The target is the cytochrome c oxidase copper chaperone from Mesangiospermae, the main group of flowering plants; the sequence used may be only one domain of it. The protein helps deliver copper to the respiratory enzyme it is named after.

Target sequence: MGNSTSVKTEASDSAEQPAAPAPAPETKPKKKICCACPDTKKLRDDCIVQNGEDACGKFIEAHLQCLRAEGFNV

The binder is a nanobody, a single antibody domain of 118 residues. Its residues are numbered straight along the chain, not by an antibody scheme.

Starting binder sequence: QVQLQESGGGLVQAGGSLRLSCAGSGRTEDASAFAWFRQAPGKEREFVSSIDVRPPFTVYRDSVKGRFTIARDNAANAVYLQMNSLKPEDTAVYYCAADFEDEEDDYWGQGTQVTVSS

Backbone model:
């Protein structure tokens, strides 16, 4: 009985599929800006809740810097 | 159930203004944030602005800062986007979205067309 191990010729059957997620505009969930950088977002939000937005400029800027590092044009 | 409906789009000359509205119904009062996105033909949908609900806070795409203002009216259950100093590159279909922290997918409206002519 031939072993179906004809070995996965998947190497080629993979057709370059390992080429990472080649399809650029694929169905992958986009990273939501509301949820990116959760650590800096929490610090910003905690400060705003406790002290008001006007007192939290440093935390606001830190969160914006993290968003920019994630690729958001903000 | 969440329902969002955009309105206020239209044709405007460069330098003009439009105000978009997003009327929400259903459980939209439970949303954690609302946002505006836009998509021009042949391009990927892109973020324009967002407003967090608790605590309230706004974020803008760099290219619209100082020209666009997002606002939320809790009593009307509505979100607005005031767009001033419009440019032809702002031409797109604008979508309103609602985000819930306990759900991965956003809820989207049908879109409203904004066309800026020079």
């Amino acid at each position: 009985m031939g072993n179906s191990t004809s070995v996965k010729t998947e190497a080629s059957d993979s057709a370059e599929q390992p080429a990472a997620p080649a399809p650029a505009p694929e169905t992958k969930p986009k990273k939501k800006i509301c949820c990116a950088c959760p650590d800096t977002k929490k610090l910003r939000d905690d400060c705003i809740v406790q002290n008001g937005e006007d007192a939290c400029g440093k935390f606001i800027e830190a969160h914006l810097q993290c968003l920019r590092a994630e690729g958001f044009n903000v | 159930q969440v329902q969002l409906q955009e309105s206020g789009g239209g044709l405007v000359q460069a330098g003009g203004s439009l105000r978009l509205s997003c009327a929400g119904s259903g459980r939209t009062e439970d949303a954690s944030a609302f946002a505006w996105f836009r998509q021009a033909p042949g391009k990927e949908r892109e973020f324009v602005s967002s407003i967090d609900v608790r605590p309230p806070f706004t974020v803008y795409r760099d290219s619209v800062k100082g020209r666009f203002t997002i606002a939320r009216d809790n009593a009307a259950n509505a979100v607005y986007l005031q767009m001033n100093s419009l440019k032809p590159e702002d031409t797109a279909v604008y979508y309103c979205a609602a985000d819930f922290e306990d759900e991965e997918d956003d809820y989207w409206g049908q879109g409203t067309q904004v066309t800026v002519s020079s």

Every complex here is a computed model, and every statement about binding is a forecast drawn from such models, not a laboratory measurement.

The starting design reaches the target mainly through CDR2 and CDR3, with help from the framework. In CDR2, the binder's Pro55 sits against target residues Asp45, Ile48 and Val49, while Phe57 lies among Arg44, Ile48, Glu53 and Ile60. Asp52 forms a salt bridge with the target's Arg44 but also lies near Asp45, which carries the same negative charge. Val59 and the framework residue Phe47 cover Val74 near the target's C-terminal end, and Phe47 also meets Ile33.

CDR3 gathers around one target residue, Lys32. The binder's Asp99 and Asp106 form salt bridges with it, and the backbones of Glu103 and Glu104 hydrogen-bond to it. At the framework edge, Asp62 pairs backbone to backbone with the target's Asn73, and the Lys65 side chain hydrogen-bonds to the backbone of Val74, although Lys65 also sits near the like-charged Arg68.

Each variant below is compared with the parent, meaning the best design so far.

### Variant 1: P55K/F57Y

The short version for P55K/F57Y: likely much worse binding. The parent remains the starting design. Both mutations fall in CDR2, where Pro55 and Phe57 cover neighbouring parts of the same target helix region. With Lys55 and Tyr57 in place, the model offers no placement reliable enough to read contacts from. A plausible reason is that a long, charged lysine is a poor stand-in for a compact, nonpolar proline, but the two mutations arrive together, so neither can be blamed alone.

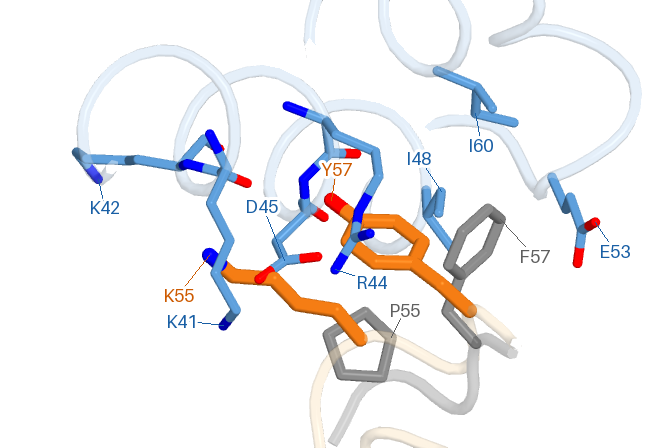
P55K/F57Y, with the variant laid onto the earlier design's pose: old side chains gray, new ones orange, and target residues including Arg44, Asp45, Ile48 and Ile60 blue. Only one of the repeated predictions is pictured each time, with dashes for its possible hydrogen bonds; the discussion ignores those that don't recur across predictions.

### Variant 2: V59I

Record for V59I. Predicted outcome: gain of affinity. This variant becomes the new parent. Position 59 is at the end of CDR2, where valine rests against the target's Val74. Isoleucine keeps that contact and is larger by one carbon. The likely benefit is a little more nonpolar surface against a nonpolar neighbour.

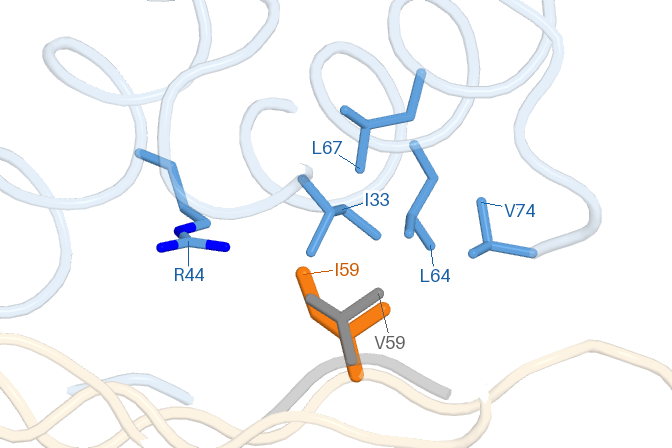
V59I, shown with target residues Ile33, Arg44, Leu64, Leu67 and Val74.

### Variant 3: F57W

Once F57W is introduced, the binder becomes, by prediction, a much weaker binder. The parent with Ile59 stays. Tryptophan touches the same four target residues as phenylalanine did: Arg44, Ile48, Glu53 and Ile60. The contact list therefore does not explain the drop. Tryptophan's greater bulk may be hard to accommodate here, which is an inference from size alone.

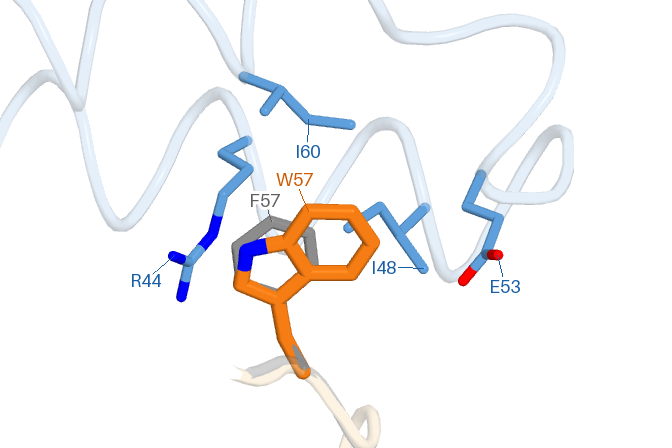
F57W, shown with target residues Arg44, Ile48, Glu53 and Ile60.

### Variant 4: P55R

P55R is predicted to weaken binding, and by a wide margin, so the parent is unchanged. On paper, arginine looks attractive: the target's Asp45 is beside Pro55, and opposite charges attract. Yet the model finds no dependable placement for Arg55, and the parent's proline contacts with Asp45, Ile48 and Val49 can no longer be relied on. It seems that a possible charge pairing does not make up for losing a small, nonpolar residue beside Ile48 and Val49.

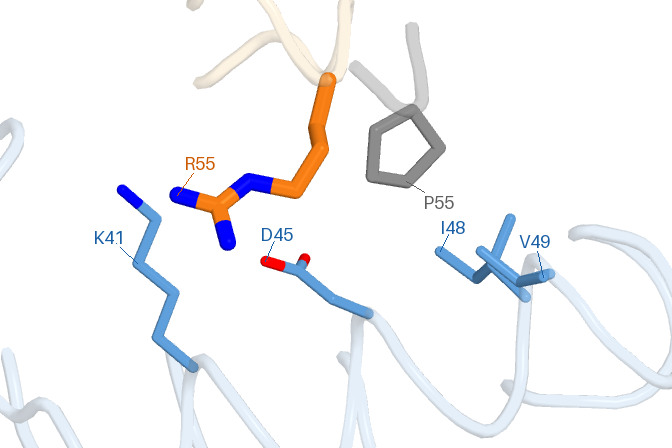
P55R, shown with target residues Lys41, Asp45, Ile48 and Val49.

### Variant 5: A33P/I59V

Introduce A33P/I59V and what you get is a large predicted decline in binding. The parent keeps Ala33 and Ile59. Position 33 is in CDR1, where alanine makes no steady contact with the target; proline there does meet the target's Cys34. At position 59, the return to valine keeps the contact with Val74 but gives up the extra bulk of isoleucine. That smaller side chain probably costs something, given the V59I result. How much A33P adds to the loss is not isolated, but its new contact plainly does not rescue the variant.

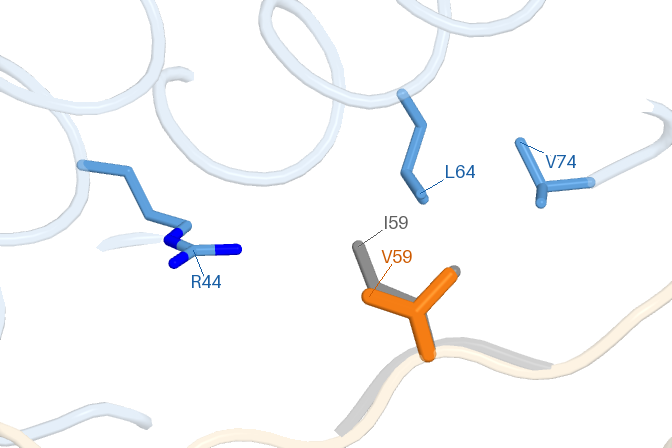
I59V from this variant, with the old binder laid onto the new pose, shown with target residues Arg44, Leu64 and Val74.

### Variant 6: P55F

Effect on affinity, P55F: predicted to be strongly detrimental. The parent stays. Phenylalanine is nonpolar, as proline is, and the target offers Ile48 and Val49 nearby, so one might expect a welcome. Instead, the model cannot place the variant with confidence. The larger aromatic ring may simply be too big for the space that proline fills.

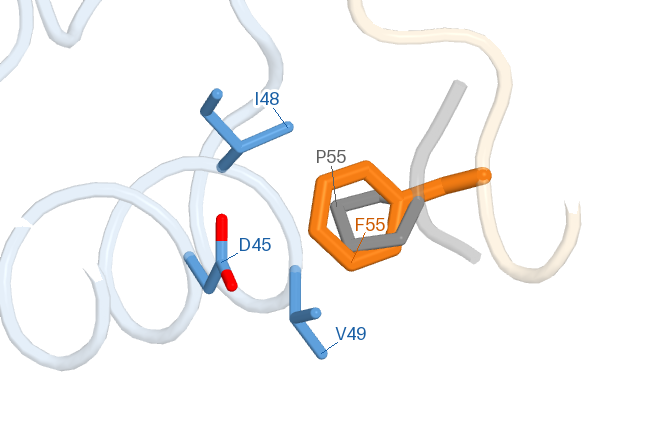
P55F, shown with target residues Asp45, Ile48 and Val49.

### Variant 7: F57Y

The short version for F57Y: likely worse binding, though not as severely as with F57W. The parent keeps Phe57. Tyrosine differs from phenylalanine by a single hydroxyl group, and it keeps the neighbours Arg44, Ile48, Glu53 and Ile60. The contacts again fail to account for the loss. One possibility is that the added polar group is poorly served beside the two isoleucines.

This variant also sheds light on the first one. F57Y alone is predicted to be harmful, but less so than P55K/F57Y, which suggests that P55K contributes to the larger loss.

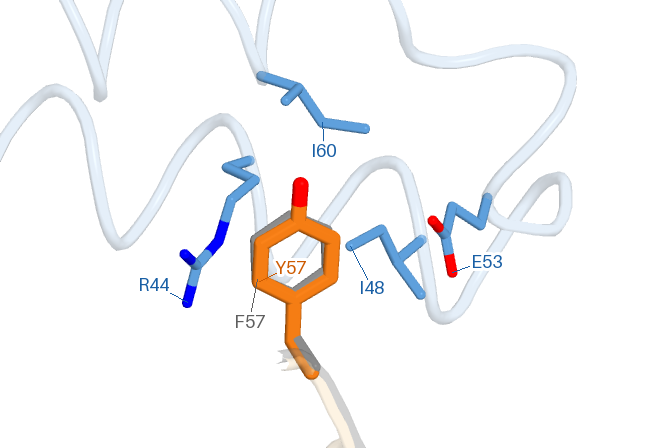
F57Y, shown with target residues Arg44, Ile48, Glu53 and Ile60.

### Variant 8: P55I/D105W

Record for P55I/D105W. Predicted outcome: large loss of affinity. The parent is retained. Pro55 has its usual contacts with Asp45, Ile48 and Val49, whereas Asp105, in CDR3, only grazes the target's Lys32. After the change, neither Ile55 nor Trp105 has a trustworthy placement. Replacing a small acid with a large aromatic residue near Lys32 could disturb CDR3, but the pair cannot be separated here.

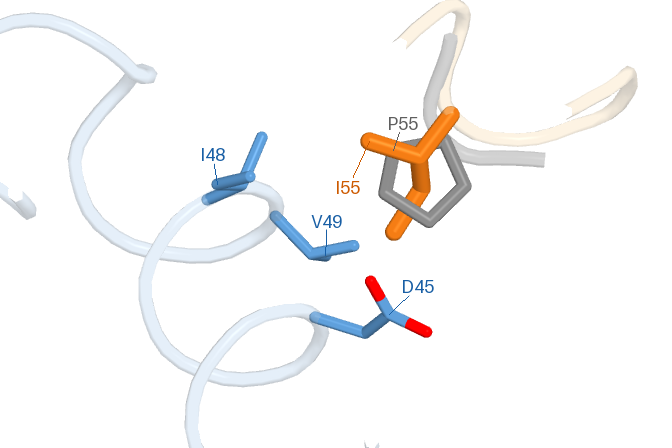
P55I from this variant, laid onto the earlier design's pose, shown with target residues Asp45, Ile48 and Val49.

### Variant 9: P55D

Once P55D is introduced, the binder becomes a far weaker one in the predictions. The parent does not change. Aspartate is compact, but it brings a negative charge to a spot beside the target's own Asp45. Repulsion between the two is a reasonable suspect. No reliable pose emerges, so the new contacts cannot be checked.

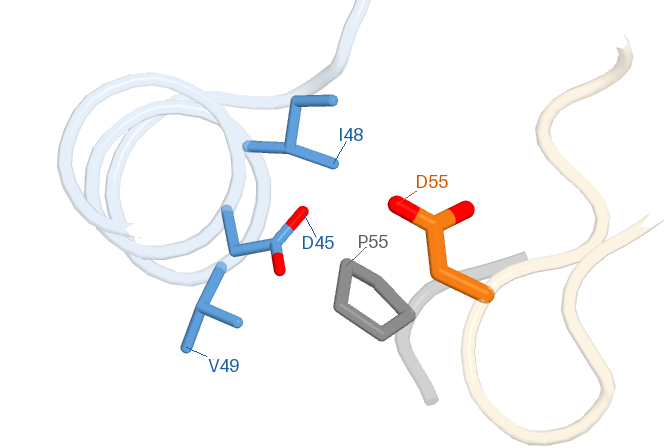
P55D, shown with target residues Asp45, Ile48 and Val49.

### Variant 10: P55N

P55N is expected to weaken binding greatly, and the parent stays as it is. Asparagine is close in size to aspartate but has no charge, which makes this a useful comparison. The model still finds no dependable placement, so repulsion from Asp45 cannot be the whole story at this position. Asparagine's polarity is a likely handicap beside Ile48 and Val49.

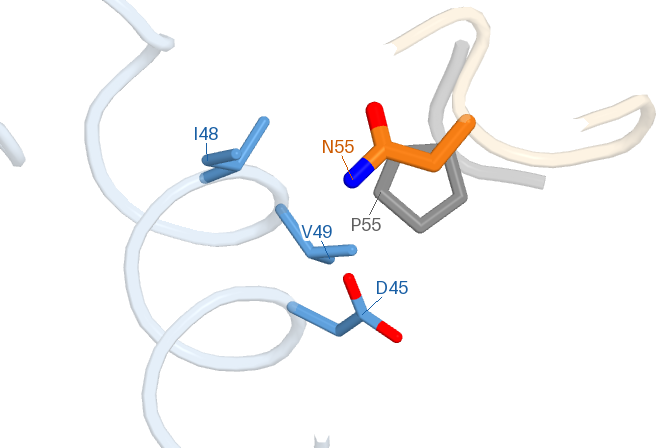
P55N, shown with target residues Asp45, Ile48 and Val49.

### Variant 11: D52Q/F57I

Introduce D52Q/F57I and what you get is a predicted improvement in binding. This variant becomes the new parent. At position 52, aspartate's salt bridge with Arg44 disappears, along with its unfavourable closeness to Asp45. The neutral Gln52 hydrogen-bonds to the target's Lys41, Arg44 and Asp45. At position 57, isoleucine keeps all four of phenylalanine's neighbours with a smaller, non-aromatic side chain. Relief from the like charge near Asp45 may help, but the gain belongs to the pair, and neither mutation is tested alone.

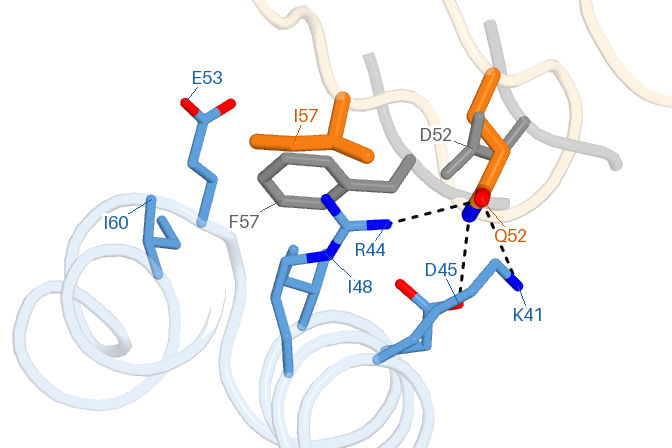
D52Q/F57I, shown with target residues Lys41, Arg44, Asp45, Ile48, Glu53 and Ile60.

### Variant 12: P56V/D106G

Effect on affinity, P56V/D106G: predicted to be detrimental. The parent keeps Pro56 and Asp106. Pro56 has only light contact with the target's Ile48 and Glu53, and Val56 retains just a faint touch on Glu53. The larger change is in CDR3: Asp106 holds Lys32 through a salt bridge, and glycine, with no side chain to offer, leaves only a marginal contact. Losing that charge pairing is the likelier cause, although the variant does not isolate it.

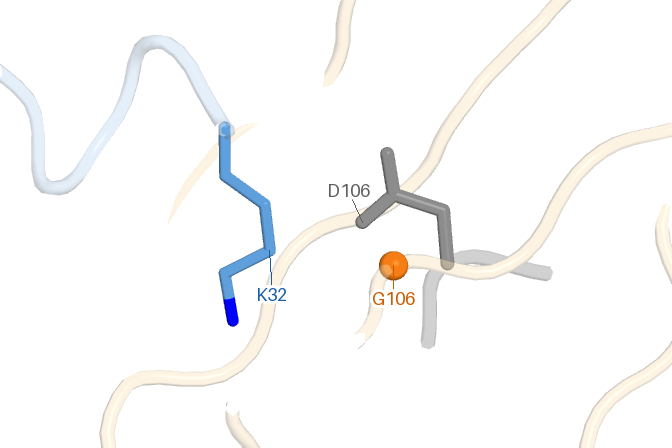
D106G from this variant, shown with target residue Lys32.

### Variant 13: P56L/D99N

The short version for P56L/D99N: likely no change. The parent carries on unaltered. Leu56, like Val56 before it, barely meets Glu53. Asn99 loses aspartate's salt bridge with Lys32 but stays against Cys34. The result hints that this salt bridge contributes little, perhaps because Asp106 also pairs with Lys32. Two small effects cancelling each other would look the same.

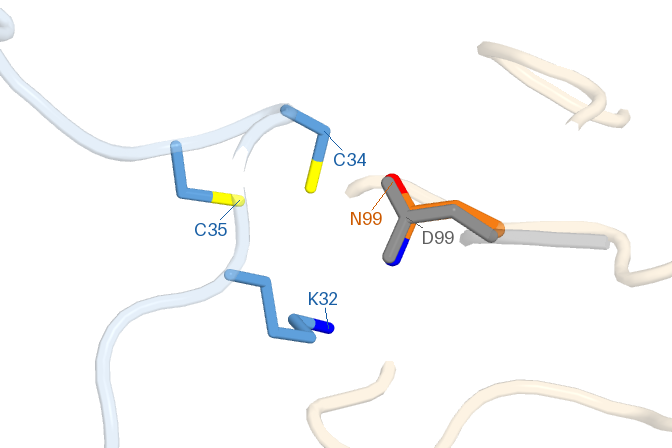
D99N from this variant, shown with target residues Lys32, Cys34 and Cys35.

### Variant 14: D99L

Record for D99L. Predicted outcome: gain of affinity. This variant becomes the new parent. Leucine gives up the salt bridge with Lys32, as asparagine did, and remains against Cys34. Other binder residues pick up contacts too: Ser32 with Cys34, Ile59 with Ile33, and Glu101 with Cys35. A nonpolar side chain probably suits the surface around Cys34 better than a charged one, and here the mutation stands alone, so the gain can be assigned to it.

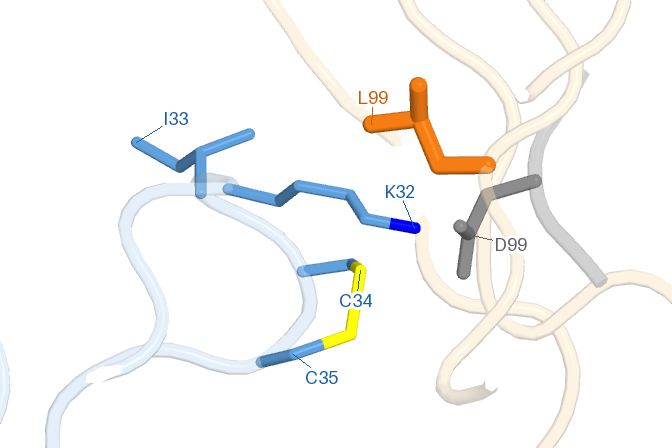
D99L, shown with target residues Lys32, Ile33, Cys34 and Cys35.

### Variant 15: I57K

Once I57K is introduced, the binder becomes a much weaker binder, according to the model. The parent keeps Ile57. The binder settles in a different pose, and Lys57 makes only slight contact with the target's Gln50 in place of Arg44, Ile48, Glu53 and Ile60. A positive charge is a poor match for a site that contains Arg44 and two isoleucines, which may be why the original arrangement is lost.

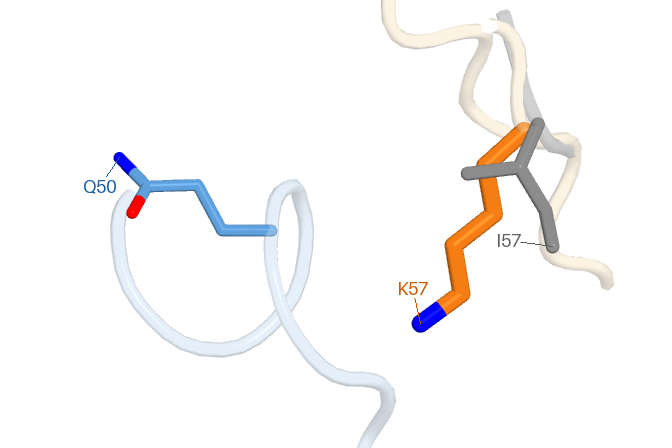
I57K, with the old binder laid onto the new pose, shown with target residue Gln50.

### Variant 16: S32F/I57Q

S32F/I57Q is predicted to weaken binding severely, so the parent stands. In the parent, Ser32 of CDR1 rests against Cys34, and Ile57 fills its usual place in CDR2. Neither replacement can be placed with confidence. Glutamine's polarity probably suits Ile48 and Ile60 badly, while the effect of the bulky Phe32 cannot be judged separately.

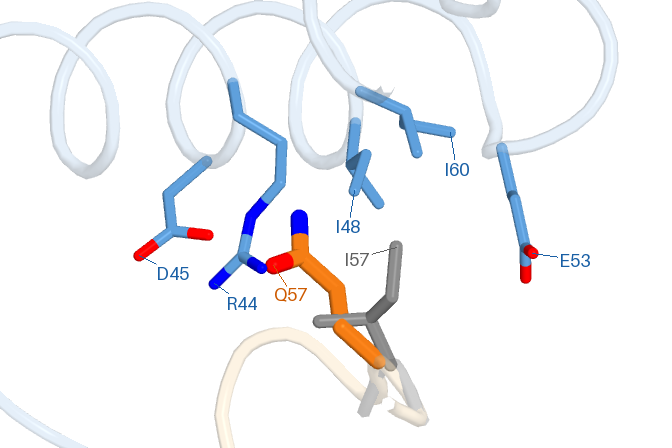
I57Q from this variant, laid onto the earlier design's pose, shown with target residues Arg44, Asp45, Ile48, Glu53 and Ile60.

### The design that remains

The best design overall is the D99L variant, which carries V59I, D52Q, F57I and D99L together. It is predicted to bind far better than the starting design.

Final binder sequence: QVQLQESGGGLVQAGGSLRLSCAGSGRTEDASAFAWFRQAPGKEREFVSSIQVRPPITIYRDSVKGRFTIARDNAANAVYLQMNSLKPEDTAVYYCAALFEDEEDDYWGQGTQVTVSS

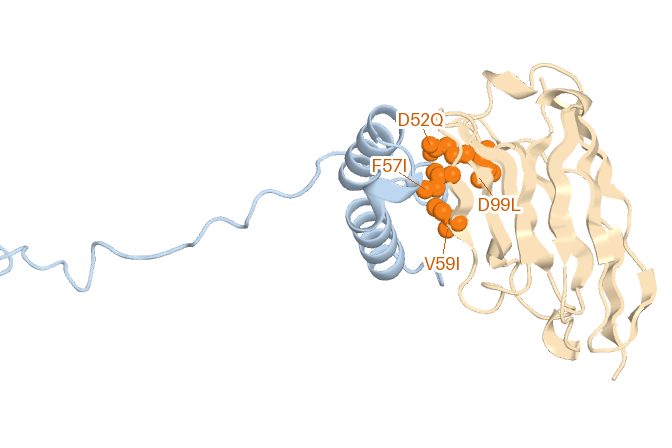
The whole final complex, with the target pale blue, the binder pale orange, and the side chains that differ from the start shown as orange spheres.

### What this target wants from a binder

The predictions favor a CDR2 that is compact and mostly nonpolar. Position 55 is the strictest: proline is best beside Asp45, Ile48 and Val49, and every replacement tried, whether charged, polar, aromatic or aliphatic, is forecast to be much worse. Isoleucine was tried there only alongside D105W, so its case is less certain. What the replacements share is the absence of proline's rigid ring, which may be what matters.

Position 57 needs a nonpolar side chain of moderate size among Arg44, Ile48, Glu53 and Ile60. Isoleucine serves in the best design, though its advantage over phenylalanine was seen only together with D52Q. Tryptophan, tyrosine and lysine are best avoided, and glutamine probably is too. Position 59 favors isoleucine over valine, against Val74 and Ile33. At position 52, a neutral side chain able to hydrogen-bond with Lys41, Arg44 and Asp45 looks preferable to an acid, with the same caution about the paired change.

In CDR3, position 99 favors leucine near Cys34 over an acid reaching for Lys32. Keeping Asp106 as the charged partner for Lys32 appears wise, though its loss was tested only with P56V. The broader lesson is that matching charges is not enough: at positions 55 and 99, the shape and nonpolar character of the side chain seem to count for more than an available salt bridge.